The target was F-BAR and double SH3 domains protein 1-like, from Gnathostomata.

Target sequence: MACNQQALQRLSSQYMKRDWSRGKAEPGANGSVYTLWRCIVEATAQMSVSRTNAAENYRFLSNEATKTLRAAKEQRLKKSLEQMQRVQGELVEEVRDLNKIKKRYCQLQRIADIACEKASDAQSRSKRNDLGIFHFRTTLHKLNTKLSARLSECNLQLTEARNEYLLTLAAVSAHQEHYQATSLPALMK

Starting minibinder sequence: SSELVRIMRGLLRAKKAGRSNEEIIYIIRAVIDQLQREKDEDPDNADEYDEQIAAFQDLLRAFQQ

Computed backbone of the complex, before any changes:
Amino acid sequence: MACNQQALQRLSSQYMKRDWSRGKAEPGANGSVYTLWRCIVEATAQMSVSRTNAAENYRFLSNEATKTLRAAKEQRLKKSLEQMQRVQGELVEEVRDLNKIKKRYCQLQRIADIACEKASDAQSRSKRNDLGIFHFRTTLHKLNTKLSARLSECNLQLTEARNEYLLTLAAVSAHQEHYQATSLPALMK
Amino acid sequence: SSELVRIMRGLLRAKKAGRSNEEIIYIIRAVIDQLQREKDEDPDNADEYDEQIAAFQDLLRAFQQ
Repeated sequence: MACNQQALQRLSSQYMKRDWSRGKAEPGANGSVYTLWRCIVEATAQMSVSRTNAAENYRFLSNEATKTLRAAKEQRLKKSLEQMQRVQGELVEEVRDLNKIKKRYCQLQRIADIACEKASDAQSRSKRNDLGIFHFRTTLHKLNTKLSARLSECNLQLTEARNEYLLTLAAVSAHQEHYQATSLPALMK
Repeated sequence: SSELVRIMRGLLRAKKAGRSNEEIIYIIRAVIDQLQREKDEDPDNADEYDEQIAAFQDLLRAFQQ
């Protein structure tokens, strides 16, 4: 008991000086680390004189501080885990949306490839019948105009789908980076 | 950053609401200009502003293809 009291006095003197400094420097005021330091310093200062009641008061204050810090840490951990699960669920849904847009783009690309093939075939037929019957030339010209317009529409739809994908990807990437930069470090404290 | 997430989601909502690609490009350029002004007023955080500006410049380049 007496040797432990001398060691506690030495630690109390060192920690009172450091508590002064840390209270000014550290962000996130009222952090669990600073609460624990203050509790130890206060309890040790109360025991600075050789009294039996001082030792009993130190044990009581230390036990109450430990209980409070444990409960606060458990509450903070629970809230952090719930937030992490919510963010992960949001990211999964955002990735599903990306996949839907990608699938739509692939479908539009296939339709555009077919439209391009039809337009190319019609153009080849028009060249073959350039010296042919006048009525066939007029009909092939109308077909070429229709298929060229269809191809242009398909290309516009491809551009719209591509740009929606790019914006969705940028939003998902920003959300993922924000989660990694803020939520993960906070959990590890 | 949470501001980057907010702006990117805003651009996506604007596109889904029917804004043209030209309007989206105009907004992206306005955001870059605003970030450059904020960087000039807050040089201690210039690296963070440069990262955000680069992300929007990359997006702008992709949209103009």

All structures and binding effects described here were computed, and none was measured.

## Mutant 1: positions 2, 8 and 63

Swapping the binder's serine 2 to threonine, methionine 8 to phenylalanine and phenylalanine 63 to leucine gave a predicted loss. On the first helix, Thr2 gained a hydrogen bond to target His178, and Phe8 extended methionine's contact with target Ala170 and Ala171 to Ala174. On the third helix, Leu63 kept target Asn163 but gave up Leu166 and Leu167. That lost hydrophobic contact may have mattered, although no swap was isolated.

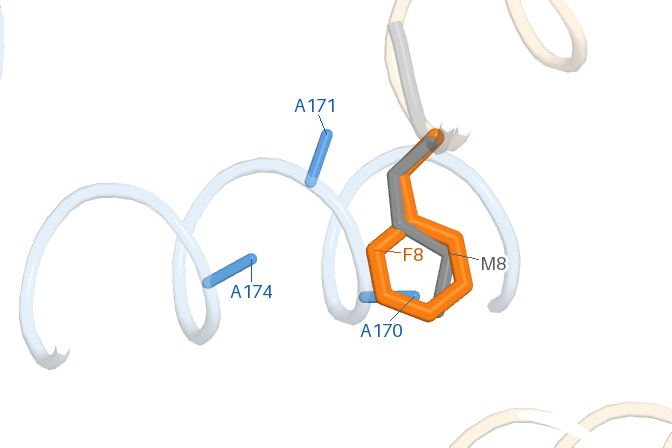
Methionine 8 to phenylalanine beside target Ala170, Ala171 and Ala174, with the old side chain gray, the new one orange and target residues blue. Throughout, dashed lines are the polar contacts of just the one model drawn; only those that persist from model to model count as bonds in the text.

## Mutant 2: positions 9, 21 and 65

Arginine 9 to methionine, asparagine 21 to histidine and glutamine 65 to tryptophan together left predicted binding about the same. Arg9 had formed a salt bridge with target Glu94 and a hydrogen bond to His175; Met9 simply lay against both and Ala171. His21, on the second helix, kept a hydrogen bond to target Asn163 but not Glu160, and Trp65 only grazed the target. Binder Lys15 also lost its salt bridge to Glu160. New nonpolar contacts may have offset the polar ones lost.

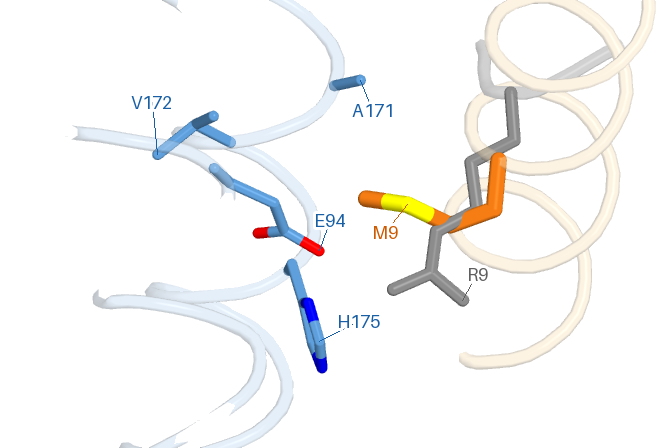
Arginine 9 to methionine, with target Glu94, Ala171 and His175.

## Mutant 3: position 8

The predicted effect of methionine 8 to aspartate was strongly negative, and no reliable bound structure emerged. Met8 had covered target Ala170 and Ala171, whose methyl groups offer nothing to compensate a charge shielded from water, which probably explains the loss.

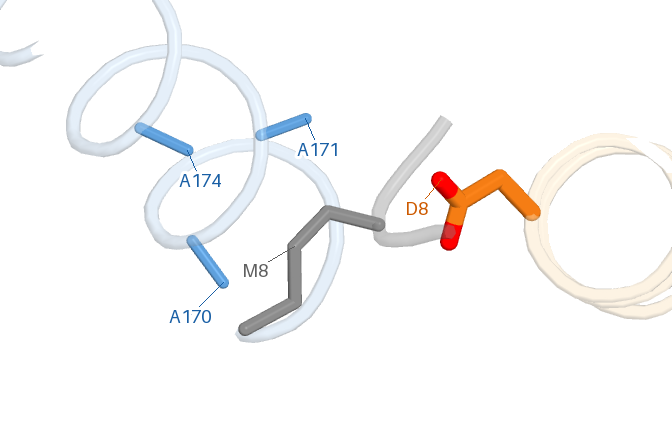
Methionine 8 to aspartate, overlaid on the parent pose near target Ala170, Ala171 and Ala174.

## Mutant 4: position 1

Serine 1 to asparagine brought a predicted loss. Both residues, at the binder's tip, only brushed target His178, so the contacts did not explain the result.

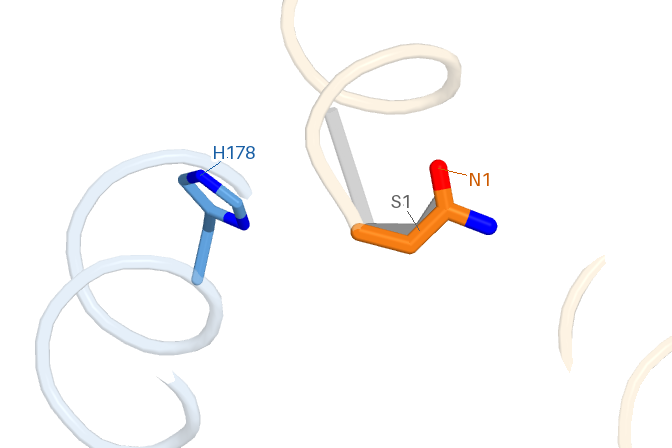
Serine 1 to asparagine near target His178.

## Mutant 5: position 15

For lysine 15 to glycine, the predicted loss was large, and the binder could not be placed with confidence. Lys15 had paired its charge with target Glu160 and rested against Leu167. Glycine could do neither, and its flexibility may also have weakened the first helix.

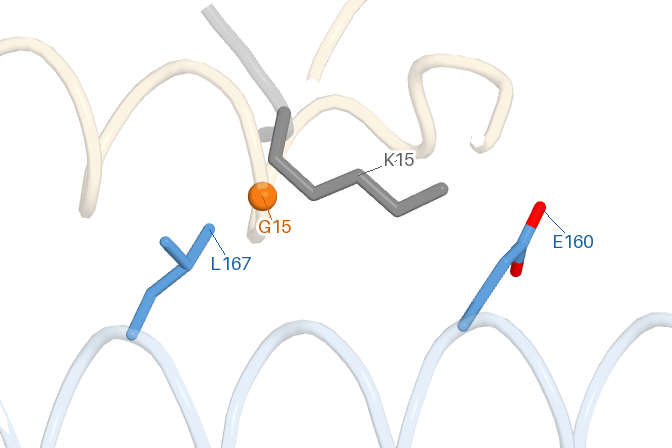
Lysine 15 to glycine, with target Glu160 and Leu167.

## Mutant 6: positions 4, 5 and 63

Combining leucine 4 to alanine, valine 5 to histidine and phenylalanine 63 to threonine had a strongly negative predicted effect, leaving no dependable pose. Leu4 and Val5 had met target Ala174, Val5 also His175, and Phe63 the patch of Asn163, Leu166 and Leu167. Smaller or more polar residues plausibly weakened both ends of the interface at once.

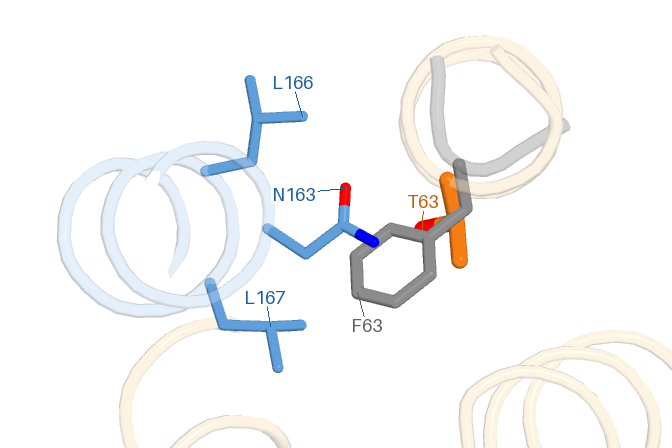
Phenylalanine 63 to threonine, superimposed on the parent pose by target Asn163, Leu166 and Leu167.

## Mutant 7: position 63

Phenylalanine 63 to methionine produced a predicted gain, and this mutant became the parent sequence. Met63 kept target Asn163 and Leu167 while releasing Leu166. Meanwhile, binder Asn21 settled against Asn163 and binder Ile24 against Leu167. A flexible, unbranched side chain may have let the second helix fit more closely than the rigid ring had allowed.

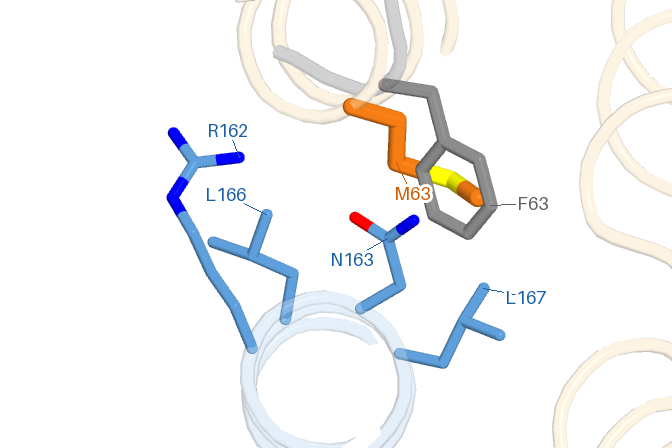
Phenylalanine 63 to methionine among target Asn163, Leu166 and Leu167.

## Mutant 8: position 51

Glutamate 51 to histidine was neutral in the prediction, so the parent sequence stayed. Glu51, on the third helix, had made no lasting target contact, whereas His51 touched and hydrogen-bonded to target Glu177. Binder Lys16, however, lost contact with target Glu164. An exposed hydrogen bond competes with water and may have added little.

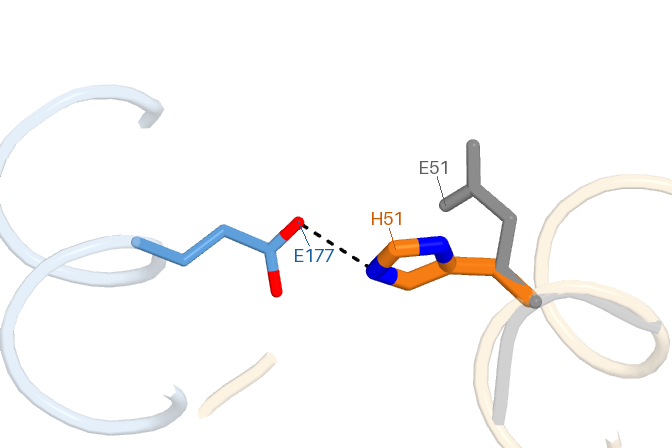
Glutamate 51 to histidine beside target Glu177.

## Mutant 9: positions 1, 4 and 8

A predicted loss followed from serine 1 to threonine, leucine 4 to valine and methionine 8 to phenylalanine. Thr1, like serine, hardly reached target His178. The shorter Val4 nearly lost target Ala174, which Phe8 again added to its contacts. Either the shortening or the ring could have been costly.

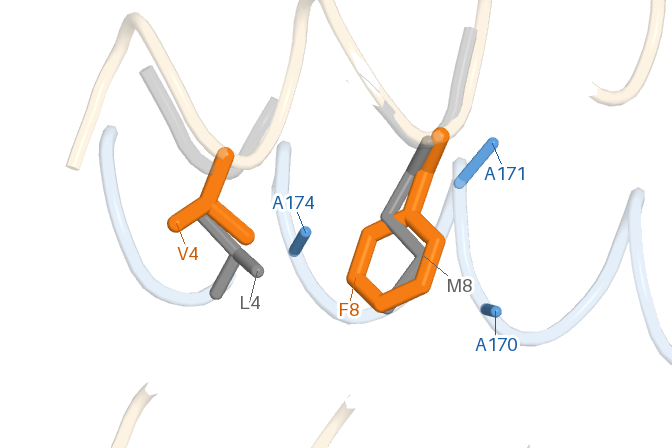
Methionine 8 to phenylalanine and leucine 4 to valine, facing target Ala170, Ala171 and Ala174.

## Mutant 10: position 59

Leucine 59 to tryptophan caused a large predicted loss, with no trustworthy model of the complex. Leu59, on the third helix, had nestled against target Leu166, Leu167 and Ala170. Tryptophan is also hydrophobic, but its double ring probably could not fit a site so dependent on shape.

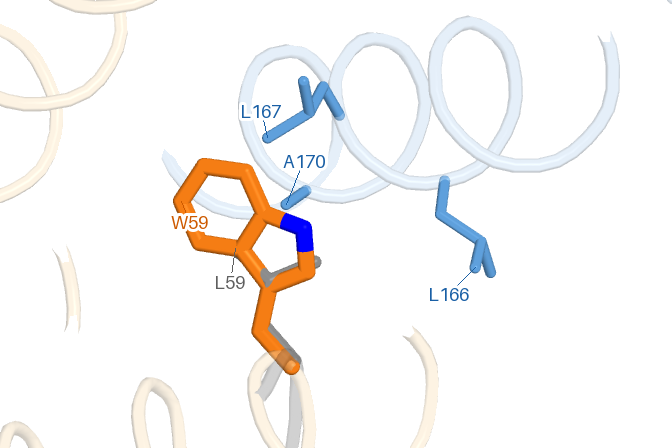
Leucine 59 to tryptophan, overlaid on the parent pose at target Leu166, Leu167 and Ala170.

## Mutant 11: positions 9, 59 and 62

With arginine 9 to leucine, leucine 59 to isoleucine and alanine 62 to aspartate, the predicted effect was strongly negative and the pose unresolved. Leu9 could not reproduce arginine's bonds to target Glu94 and His175, and Ile59 shifted a branch point beside the target's leucines. Ala62 had touched target Leu166 and hydrogen-bonded through backbone with Arg162, so aspartate introduced charge next to a nonpolar surface. Any of these could have contributed.

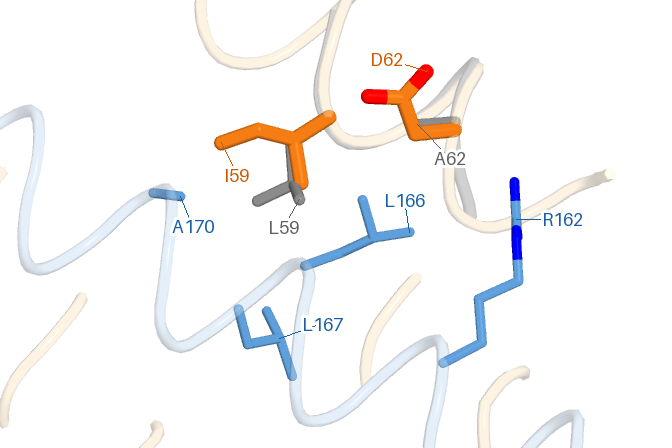
Leucine 59 to isoleucine and alanine 62 to aspartate, superimposed on the parent pose with target Arg162, Leu166, Leu167 and Ala170.

## Mutant 12: positions 31, 56 and 63

Valine 31 to phenylalanine, phenylalanine 56 to leucine and methionine 63 to phenylalanine yielded no clear predicted change. Positions 31 and 56 had no steady target contact before or after. Phe63 regained target Leu166, while binder Asn21 lost its packing against Asn163 and Lys16 its contact with Glu164. The other swaps may have masked methionine's earlier advantage, and Met63 was retained.

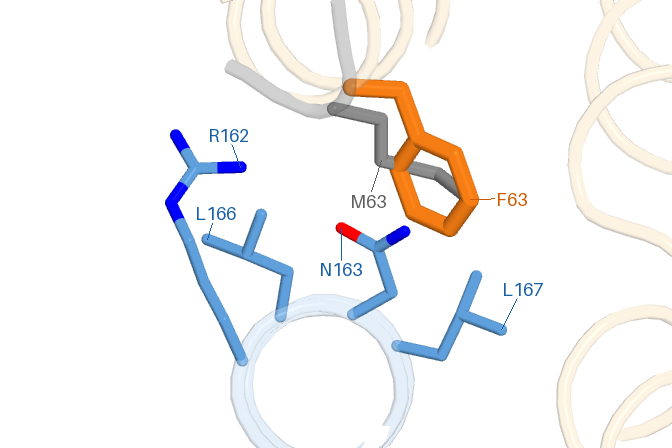
Methionine 63 to phenylalanine, with target Asn163, Leu166 and Leu167.

## Mutant 13: positions 9, 19 and 21

The predicted effect was negative for arginine 9 to phenylalanine, arginine 19 to alanine and asparagine 21 to proline. Phe9 traded arginine's polar bonds for packing against target Gln83, Val87, Ala171 and His175. Position 19, in a loop, stayed clear of the target. Pro21 lacked asparagine's hydrogen bonds to target Glu160 and Asn163, a possible cause of the loss despite new salt bridges from binder Lys15 and Lys16.

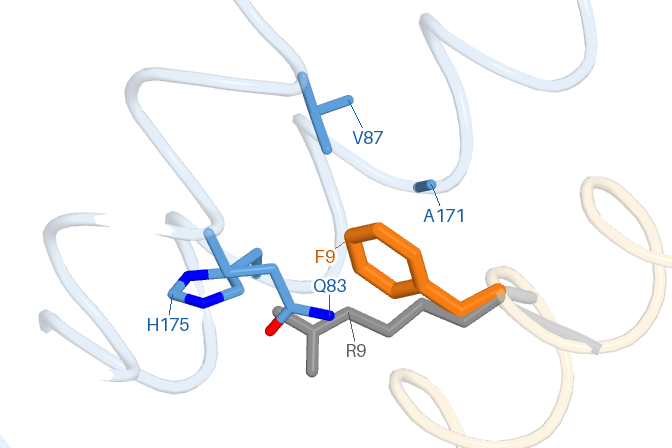
Arginine 9 to phenylalanine near target Gln83, Val87, Ala171 and His175, with the old binder laid onto the new pose.

## Mutant 14: position 8

Methionine 8 to tyrosine led to a predicted loss. Tyr8 kept target Ala170 and Ala171 and reached Ala174, but binder Leu4 lost Ala174, and Leu59 lost Leu167 and Ala170. The ring seemed to gain contact at its neighbors' expense, and both mutants carrying Phe8 had also fared poorly.

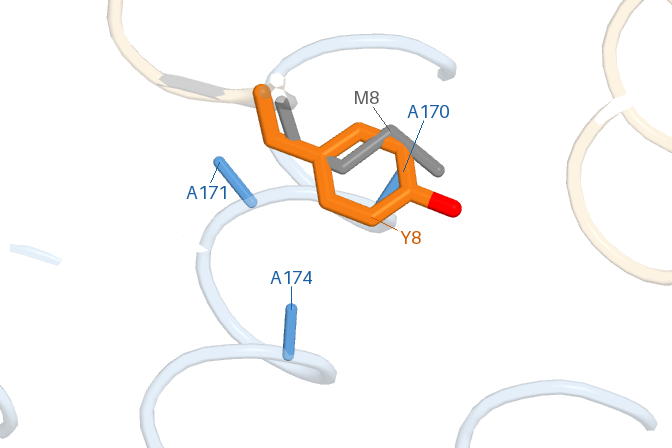
Methionine 8 to tyrosine over target Ala170, Ala171 and Ala174, with the old binder aligned to the new pose.

## Mutant 15: position 12

Leucine 12 to lysine made little predicted difference and was not kept. Lys12, in the first helix, lay against target Leu167 and Thr168 as leucine had, and binder Arg9 and Lys16 gained salt bridges to target Glu90 and Glu164, respectively. Lysine's long hydrocarbon stem probably stood in for leucine.

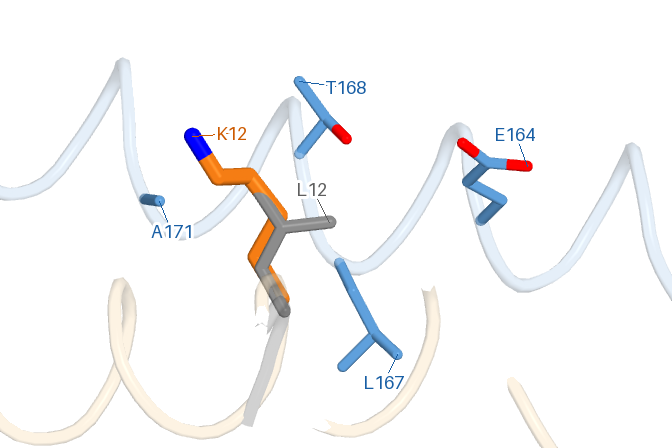
Leucine 12 to lysine, with target Glu164, Leu167 and Thr168.

## Mutant 16: position 12

Leucine 12 to asparagine gave a large predicted loss. Asn12 still touched target Leu167 and Thr168 and even hydrogen-bonded to Thr168, while binder Arg9 lost its hydrogen bond to His175. Unlike leucine or lysine, asparagine holds polar atoms close to the backbone, and the new bond probably could not repay the loss of nonpolar surface.

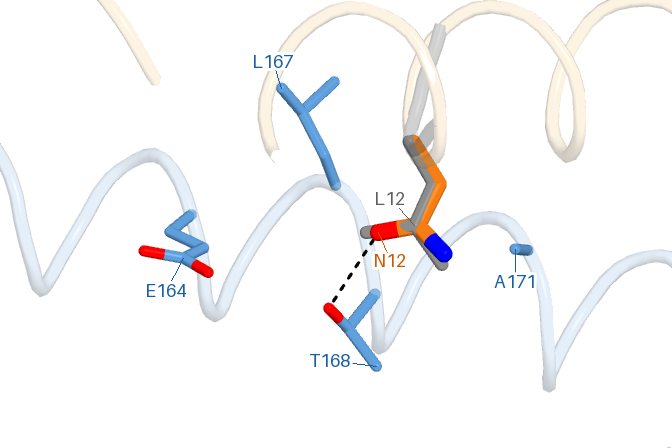
Leucine 12 to asparagine by target Leu167 and Thr168, with the old binder laid onto the new pose.

## Mutant 17: positions 9, 15 and 16

Arginine 9 to phenylalanine, lysine 15 to tyrosine and lysine 16 to arginine had a positive predicted effect, making this the parent sequence. Phe9 gave up arginine's polar bonds and rested on target Glu94 and Ala171. Tyr15 replaced the salt bridge to target Glu160 with a hydrogen bond to its backbone and spread across Asn163, Glu164 and Leu167. Where Lys16 had merely touched target Glu164, Arg16 formed salt bridges with it and Asp97. Broader packing and better charge pairing were plausible causes, but no swap could be credited alone.

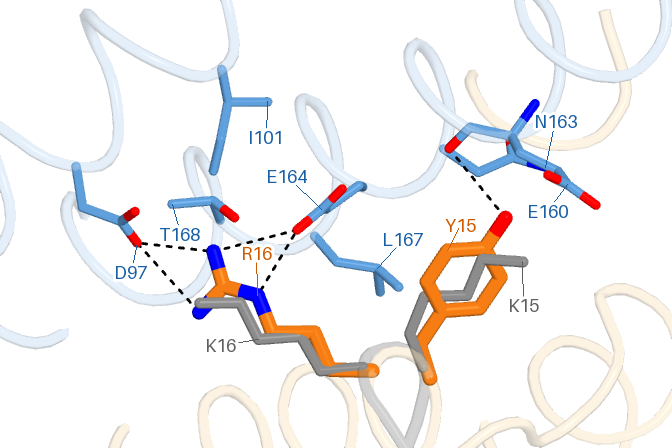
Lysine 15 to tyrosine and lysine 16 to arginine, with target Asp97, Glu160, Asn163, Glu164 and Leu167.

## Mutant 18: position 4

Leucine 4 to methionine left predicted binding essentially unchanged, and leucine stayed. Both side chains contacted target Ala174, suggesting that either nonpolar residue was long enough to cover it.

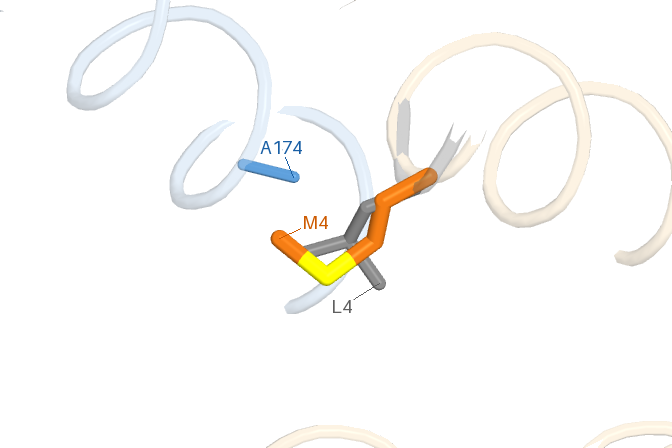
Leucine 4 to methionine beside target Ala174.

## The resulting design

Mutant 17 was the best overall, carrying Phe9, Tyr15, Arg16 and Met63. It showed a large predicted gain over the start, with a confidently modelled interface.

Final sequence: SSELVRIMFGLLRAYRAGRSNEEIIYIIRAVIDQLQREKDEDPDNADEYDEQIAAFQDLLRAMQQ

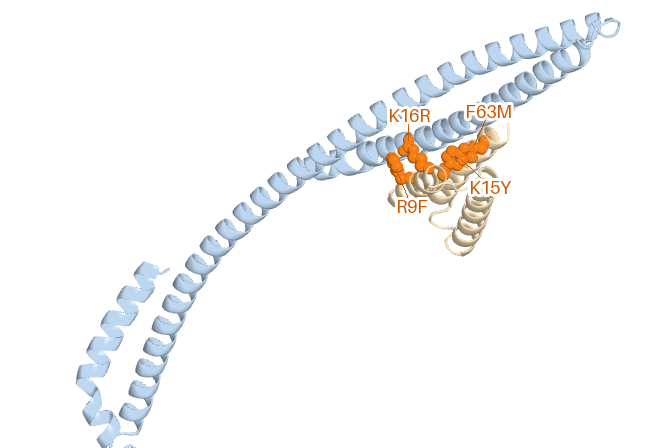
The whole final complex, with the target pale blue, the binder pale orange and side chains that differ from the start as orange spheres.

## What the target wants

The predictions favored well-fitted nonpolar side chains along the target helix running from Asn163 to His175. Binder Met8 covered target Ala170 and Ala171, with Leu4 and Val5 on Ala174, while Leu12, Ile24, Leu59 and Met63 gathered around target Leu167. Position 8 did best with flexible methionine, and position 63 gained from it in a single swap. Position 12 appeared to need a substantial hydrocarbon portion, from leucine or lysine, and position 4 accepted leucine or methionine.

Around this core, the predictions favored Tyr15 reaching the backbone of target Glu160, Arg16 pairing with Asp97 and Glu164, and Phe9 over Ala171, though only as a set. Binder Asn21 kept its hydrogen bond to target Asn163, and the small Ala62 sat against Leu166.

The predictions argued against charge or aromatic rings at position 8, asparagine at 1 or 12, glycine at 15 and tryptophan at 59. An added hydrogen bond alone was no assurance of better predicted binding, and preserving the fit of the nonpolar core seemed to matter more.